The target is transcription elongation factor NusA from Candidatus Bathyarchaeota archaeon.

Target sequence: MAGEEALLETELCHFCLKTGVLCQRCEEKLRSGKLGPSYMEIARLLLELEAKGIGALQQAHLLNVAEVGDVLVLVFKRGDLTRLRPVRGRLARALEERTGKRVHLIEGDVDERTFLEQLFWPSTLLTINKIWLPDDSVETRVILRGKKPWAKIDALKQVAKQLKGLSLRVEFVR

Starting minibinder sequence: MERYVLLKLENGIILSRYARADTPEFARLRGEGYVGVRVDSDREAYYLMYNITEEDEFIKRLLQ

Predicted starting complex, target first:
């Protein structure tokens, strides 16, 4: 009975989110650095929006959040954005109103090419080239075409670094 | 010694490495299916790696 509720799934337990007082396990998850620093705040906002009638969130799973400057990226589980499609505009506008940020939703448990295609929407992704440098680091070269991305490229590069550890070099053609 | 840019196409991503022919790394990469393109300098190697696209006829032939 408990645990079968149709609520947004989160990486922090709902009790900690509701009370604002973290249990040891949730505190450790935040301290690990794997979750973005805004994760708790955004998860709480989503639970509020779910309670206020965005019921499609009931079956969604918020995997992570990245915030860079005025850019906010919410990372959901694979398949969730199809389910959220009827309410994506409403959800994004509500989040933008509450945070003052430009909001974008992506799925996180997808392959690297799909991740980058989502991140740089609506640009067309032409080429991904991973280059191993002499210091054993890897630079990921991304070539985009067409429309400009939804946010500044420098911010999106930092989002990719935070979410996937990618060091991007972005080139725009035509 | 001879230097190579080593290329492989994997899951829609071009993997680009650079190694000298007399290294264990070169032999390992060739065994993993990388194709070598000889270059004469570090400058040529990085020029090639930073100018490759999936649409290049050179890349299509090399990785077919």
């Amino acid at each position: 009975m408990a645990g079968e509720e149709a609520l947004l799934e989160t990486e922090l337990c709902h009790f900690c989110l509701k009370t604002g007082v973290l249990c040891q396990r949730c505190e450790e998850k935040l301290r690990s650095g794997k979750l973005g620093p805004s994760y708790m705040e955004i998860a709480r906002l989503l639970l509020e929006l779910e309670a206020k009638g965005i019921g499609a969130l009931q079956q969604a799973h918020l995997l992570n959040v990245a915030e860079v400057g005025d850019v906010l990226v919410l990372v959901f589980k694979r398949g969730d954005l199809t389910r959220l499609r009827p309410v994506r505009g409403r959800l994004a506008r509500a989040l933008e109103e509450r945070t003052g940020k430009r909001v974008h939703l992506i799925e996180g448990d997808v392959d690297e090419r799909t991740f980058l295609e989502q991140l740089f929407w609506p640009s067309t992704l032409l080429t991904i080239n991973k280059i191993w440098l002499p210091d054993d680091s890897v630079e990921t070269r991304v070539i985009l075409r067409g429309k400009k991305p939804w946010a500044k490229i420098d911010a999106l590069k930092q989002v990719a670094k935070q979410l996937k550890g990618l060091s991007l070099r972005v080139e725009f053609v035509r | 010694m001879e230097r190579y840019v080593l290329l492989k196409l994997e899951n829609g991503i071009i993997l680009s490495r650079y190694a000298r022919a007399d290294t264990p790394e070169f032999a390992r990469l060739r065994g993993e299916g990388y194709v070598g393109v000889r270059v004469d300098s570090d400058r040529e190697a990085y020029y090639l790696m930073y100018n490759i696209t999936e649409e290049d006829e050179f890349i299509k032939r090399l990785l077919q």

All structures and binding effects here are computed predictions, so experiments might show something different.

## Variant 1: position 54

Predicted binding strength for the E54->P variant is about level with the running best, which is the starting design. In a binder loop, E54 forms a salt bridge with target R113 and a backbone hydrogen bond with target T127. Proline gives up both and rests against T127, while binder I13 loses contact with target E112. The even outcome suggests that the salt bridge adds little net benefit, or that the new packing offsets the losses. The edit is not kept.

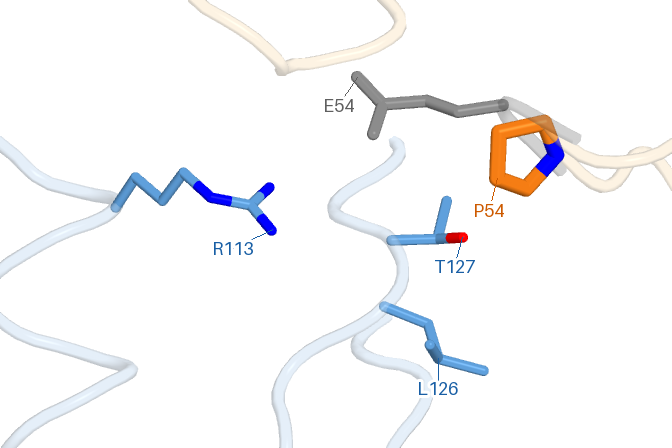
E54->P is shown with the old side chain in gray, the new one in orange, and target R113, L126 and T127 in blue. Dashes in these pictures mark polar contacts in a single prediction; the discussion ignores those that don't recur across predictions.

## Variant 2: positions 17, 50 and 54

Relative to the running best, R17->Y, Y50->W and E54->Q together make the predicted interaction much weaker. Before the edits, binder R17 lies against target W132, binder Y50 contacts target I131, E139, R141 and R169, and binder E54 pairs with target R113. The variant cannot be placed reliably on the target, so its contacts are unknown. Tryptophan may be too bulky for the tyrosine's site, but no single edit can be blamed. All three are dropped.

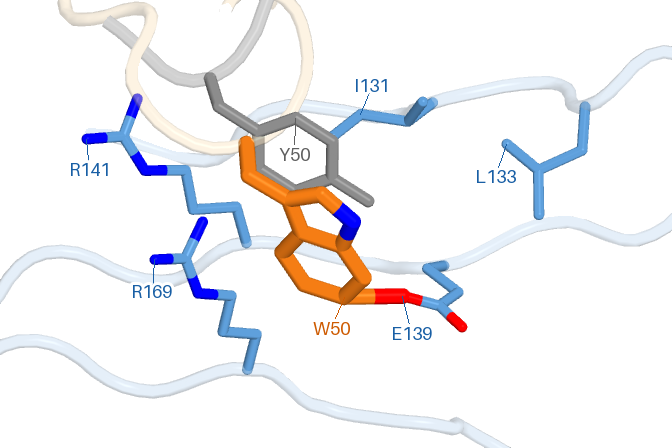
Y50->W is shown with target I131, L133, E139, R141 and R169.

## Variant 3: position 50

Per the model, Y50->E probably leaves recognition of the target intact. On the binder's second helix, Y50 lies against target I131, E139 and R169 and hydrogen bonds to E139. Glutamate loses these contacts, retains the backbone hydrogen bond to target R141, and forms a salt bridge with R169. The charge pair appears to compensate for the lost aromatic ring. With no gain predicted, Y50 stays.

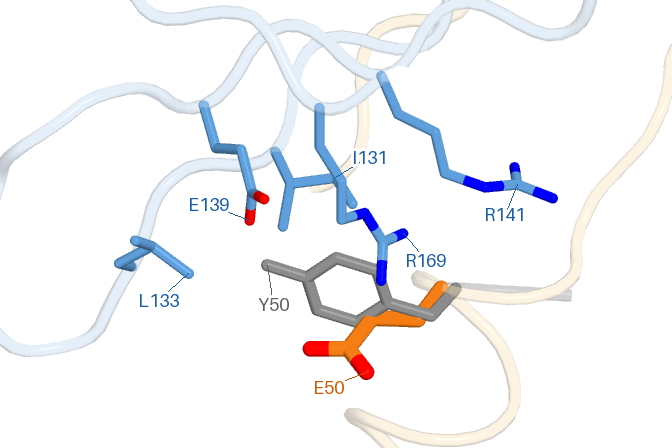
Y50->E is shown beside target I131, L133, E139, R141 and R169.

## Variant 4: positions 17 and 53

Computed binding strength for the variant with R17->F and T53->I is lower than for the running best. On the binder's second strand, phenylalanine contacts target W132, as arginine does. In the binder loop, T53 only grazes target T127, R141 and I143, and isoleucine grazes just T127 and R141. These small differences do not explain the loss, and neither edit is kept.

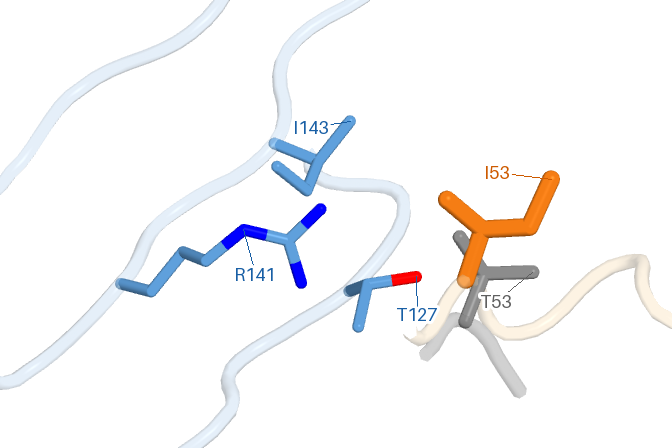
T53->I is shown with target T127, R141 and I143.

## Variant 5: positions 53 and 54

Relative to the running best, T53->S and E54->V make the modelled interaction stronger. Binder S53 hydrogen bonds to target T127, which threonine only brushes. Binder V54 retains the backbone hydrogen bond to T127 but loses the salt bridge to target R113, and binder I13 loses contact with target E112.

The smaller serine may orient its hydroxyl toward T127 more easily, although its effect cannot be separated from that of valine. The salt bridge again appears dispensable. Both edits are carried forward in the new running best.

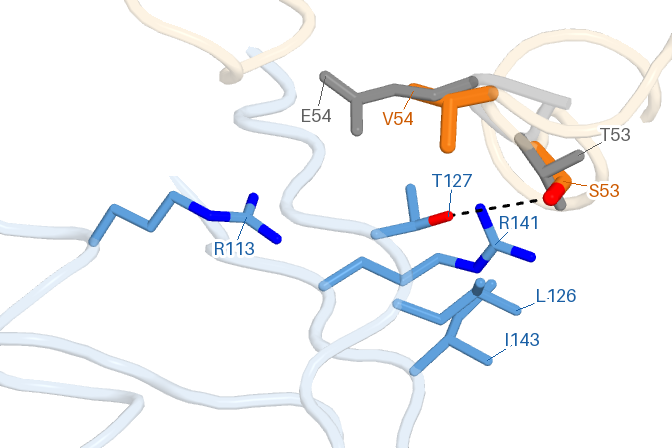
E54->V and T53->S are shown with target R113, L126, T127, R141 and I143.

## Variant 6: position 54

Per the model, V54->M probably enhances recognition of the target over the running best. Methionine preserves the backbone hydrogen bond to target T127 and adds packing against the same residue. Its long, flexible side chain plausibly reaches a surface that the short, branched valine cannot. M54 joins S53 in the running best.

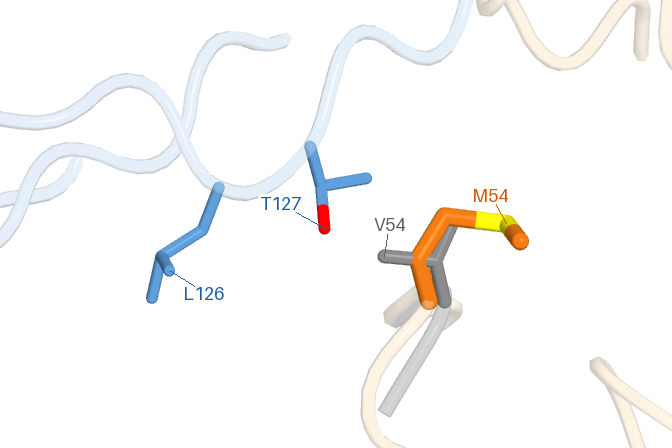
V54->M is shown with target L126 and T127.

## Variant 7: position 16

Predicted binding strength for the S16->V variant is lower than for the running best. S16 sits on the binder's second strand, where its backbone pairs with those of target K130 and W132. It also contacts target I131 and hydrogen bonds to target N129. Valine keeps the strand pairing and the I131 contact, but has no hydroxyl to offer N129.

Binder M49 also loses its backbone hydrogen bond to N129, while binder I52 gains one and binder Y50 gains contact with target L133. These gains apparently fail to replace the polar network around the serine. S16 is retained.

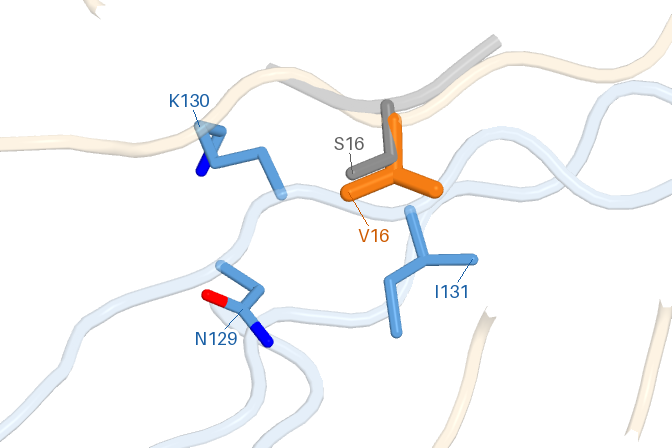
S16->V is shown with target N129, K130 and I131.

## Variant 8: positions 12 and 13

Relative to the running best, G12->A and I13->Q make the computed interaction far weaker. Binder G12, in the loop leading into the second strand, makes a backbone hydrogen bond to target R113, whereas alanine scarcely reaches that residue. Binder I13 lies against target E112, I128 and K130 in the running best. Glutamine still contacts I128 and K130, and now hydrogen bonds to E112.

Alanine may restrict a loop conformation open to glycine, or the polar glutamine may cover this patch less well than isoleucine. The paired edits leave the cause unresolved, and both are dropped.

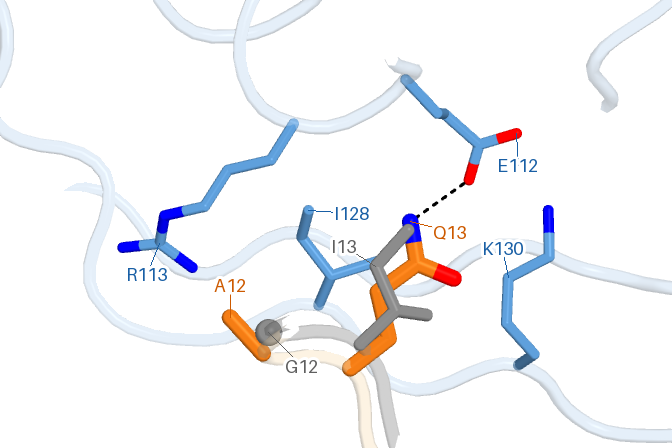
I13->Q and G12->A are shown with target E112, R113, I128 and K130.

## Variant 9: positions 14, 51 and 54

Per the model, the combination of I14->Q, N51->D and M54->Q probably impairs recognition of the target severely. In the running best, binder I14 pairs its backbone with target I128 and K130 and rests against target N129. Binder N51 only skims target R141, and binder M54 engages target T127. No dependable bound structure emerges for the variant. Replacing two hydrophobic side chains with polar ones may weaken both strand and loop packing, but the individual effects are unknown. None of the edits is kept.

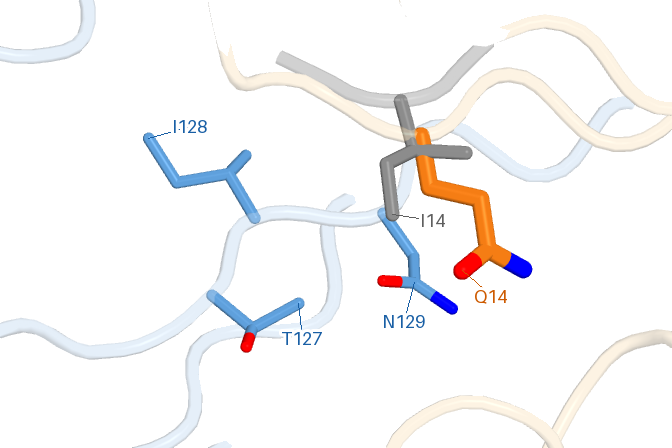
I14->Q is shown with target T127, I128 and N129.

## Variant 10: positions 14, 50 and 52

Expected binding strength for the variant with I14->M, Y50->G and I52->K is far lower than for the running best. The edits affect the strand pairing site at binder I14, the contacts of binder Y50 with target I131, E139 and R169, and the loop where binder I52 makes a backbone hydrogen bond to target R141. The variant's position on the target is too uncertain to assign new contacts. Glycine removes the ring without offering the charge pair seen with glutamate and tends to destabilize helices, but the other edits may matter as much. The running best is unchanged.

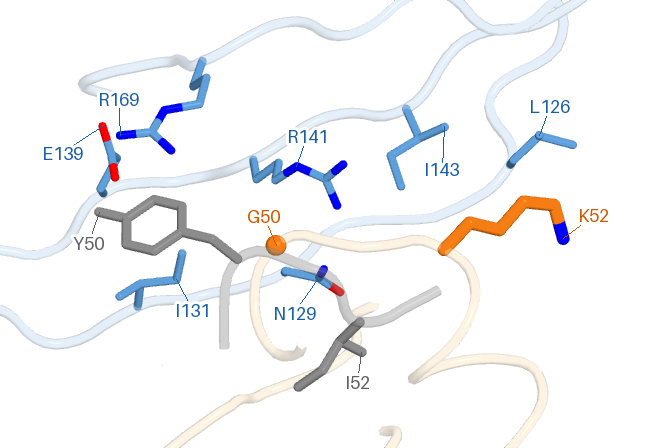
Y50->G and I52->K are shown with target L126, N129, I131, E139, R141, I143 and R169.

## Variant 11: positions 47, 51 and 52

Relative to the running best, Y47->A, N51->S and I52->V make the predicted interaction stronger. On the binder's second helix, position 47 has no persistent target contact and position 51 only brushes target R141, both before and after the edits. In the following loop, binder V52 keeps the backbone hydrogen bond to R141 and newly settles against target N129. Binder G12 loses its backbone hydrogen bond to target R113.

A better fit of the smaller valine is one possible explanation, though the helix edits could contribute indirectly. All three edits enter the running best.

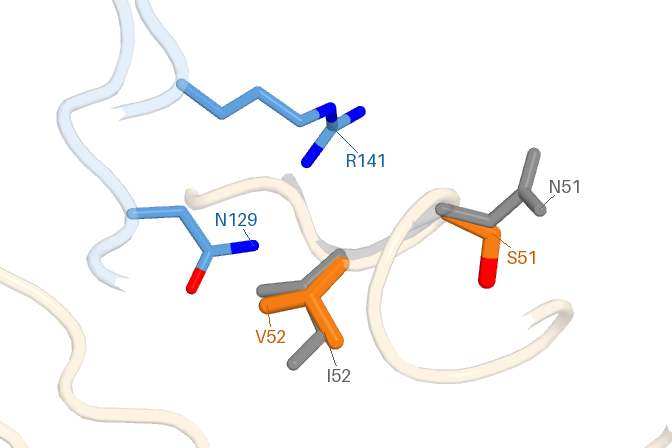
I52->V and N51->S are shown with target N129 and R141.

## Variant 12: position 43

Per the model, R43->A probably leaves recognition of the target as it is in the running best. Neither arginine nor alanine at this site on the binder's second helix makes lasting contact with the target. The backbone hydrogen bond between binder G12 and target R113 returns without evident benefit, which suggests that this bond counts for little on its own. R43 stays.

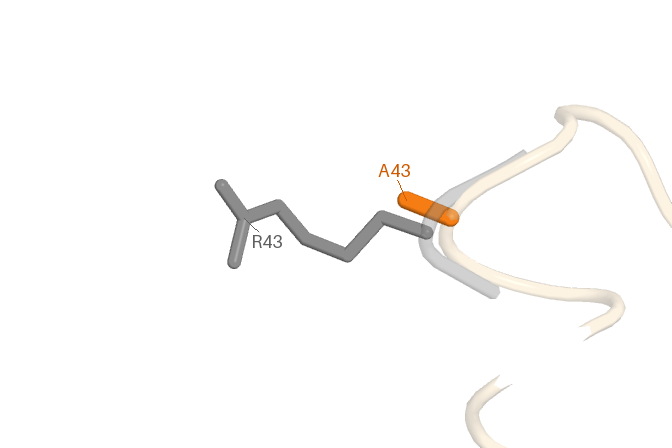
R43->A is shown, with no target residue close enough to be drawn.

## Variant 13: positions 17 and 49

Modelled binding strength for the variant with R17->Y and M49->W is much lower than for the running best. Before the edits, binder R17 rests on target W132, while binder M49, on the second helix, contacts target I131 and makes a backbone hydrogen bond to target N129. The model finds no convincing arrangement for the new complex. A rigid tryptophan may not fit where methionine does, but R17->Y also appears in variant 2 and could contribute to both losses. Both edits are dropped.

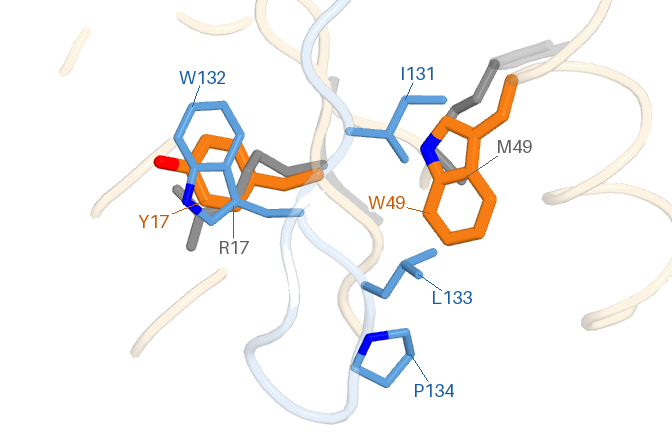
M49->W and R17->Y are shown with target I131, W132, L133 and P134.

## Variant 14: position 16

Relative to the running best, S16->A makes the predicted interaction far weaker. Alanine preserves backbone pairing with target K130 and W132, but loses both the hydrogen bond to target N129 and the contact with target I131. Binder M49 again loses its backbone hydrogen bond to N129 as binder V52 gains one, and binder I13 loses contact with target K130.

Valine and alanine both lack the hydroxyl, which points to its importance. Alanine's additional loss of packing may account for the larger penalty, although the two edits are made on different backgrounds. S16 is retained.

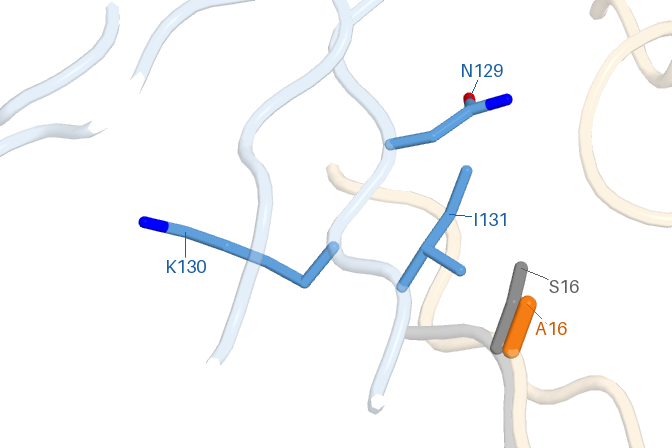
S16->A is shown beside target N129, K130 and I131.

## Variant 15: position 60

Per the model, K60->R probably leaves recognition of the target unchanged from the running best. The edit conserves a positive charge on the binder's third helix, where neither side chain consistently reaches the target. That fits the neutral result, and the edit is not kept.

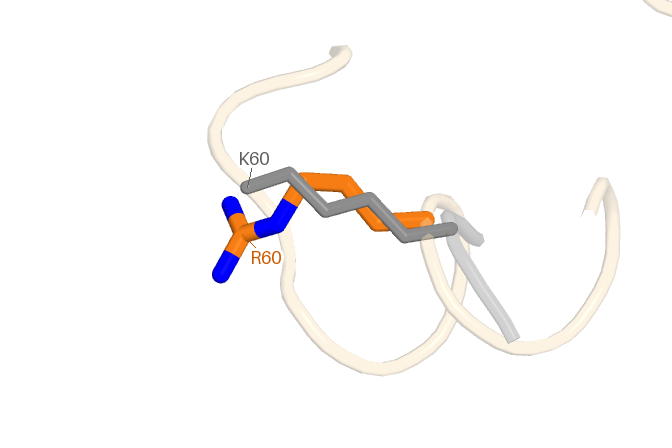
K60->R is shown, with no target residue near enough to appear.

## Variant 16: position 54

Computed binding strength for the M54->P variant is far lower than for the running best. In this background, binder M54 engages target T127 through a backbone hydrogen bond, without the packing seen earlier. Proline touches T127 but loses that bond, and neighboring binder E55 loses contact with target L126.

Proline has no backbone amide hydrogen to donate and constrains the loop, which may explain both losses. Its neutral result in variant 1 is relative to glutamate in the starting loop, which may have had less to lose. M54 stays.

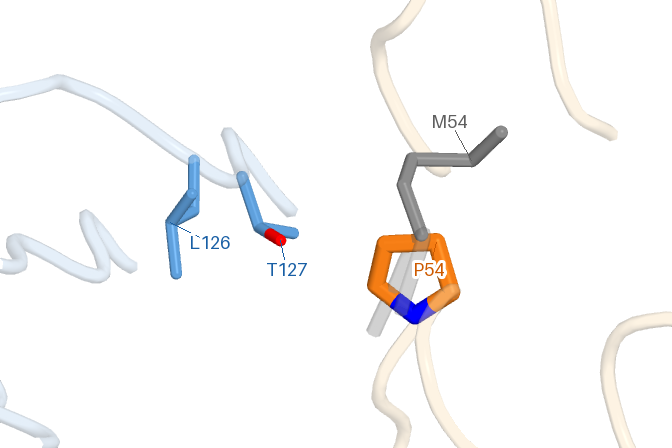
M54->P is shown with target L126 and T127.

## Variant 17: positions 16, 46 and 55

Relative to the running best, S16->H, Y46->F and E55->K make the modelled interaction much weaker. Before the edits, binder S16 hydrogen bonds to target N129, binder Y46 on the second helix lies against target P134, and binder E55 in the loop contacts target L126. The variant yields no trustworthy binding geometry. Histidine may crowd the sensitive serine site, but the lost tyrosine hydroxyl and the charge reversal cannot be excluded as causes. None of the edits is kept.

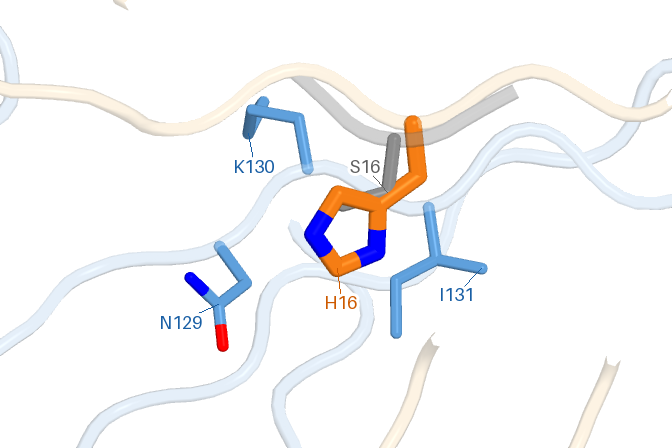
S16->H is shown with target N129, K130 and I131.

## Final design and target preferences

The best design overall is variant 11, which differs from the start by Y47->A, N51->S, I52->V, T53->S and E54->M. It is predicted to bind far better than the starting design, and its interface is modelled with confidence.

Final sequence: MERYVLLKLENGIILSRYARADTPEFARLRGEGYVGVRVDSDREAYALMYSVSMEDEFIKRLLQ

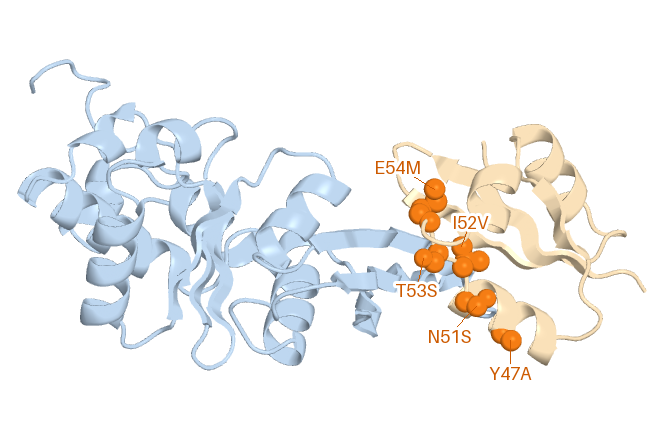
The final complex is shown with the target in pale blue, the binder in pale orange, and the side chains that differ from the start as orange spheres.

The predictions favor a binder strand that pairs with the target strand from I128 to W132 through the backbones of binder I14 and S16. Hydrophobic binder I13, I14 and L15 line this segment, and binder R17 covers target W132. The clearest side-chain preference is for serine at binder position 16, small and able to hydrogen bond to target N129.

On the binder's second helix, Y46 meets target P134, and M49 and Y50 meet target I131. Position 50 also accepts a glutamate that pairs with target R169. In the following binder loop, the predictions favor compact V52 against target N129 and S53 bonded to target T127, each supported only in combination with other edits. They also favor flexible, nonpolar methionine at binder position 54, with no need for a salt bridge to target R113.

The predictions disfavor removing the hydroxyl at binder position 16 and placing proline at position 54 of the improved loop. With less certainty, because the edits come in groups, they also disfavor replacing binder G12, polar residues at 13 and 14, aromatic residues at 17, tryptophan at 49 or 50, and glycine at 50.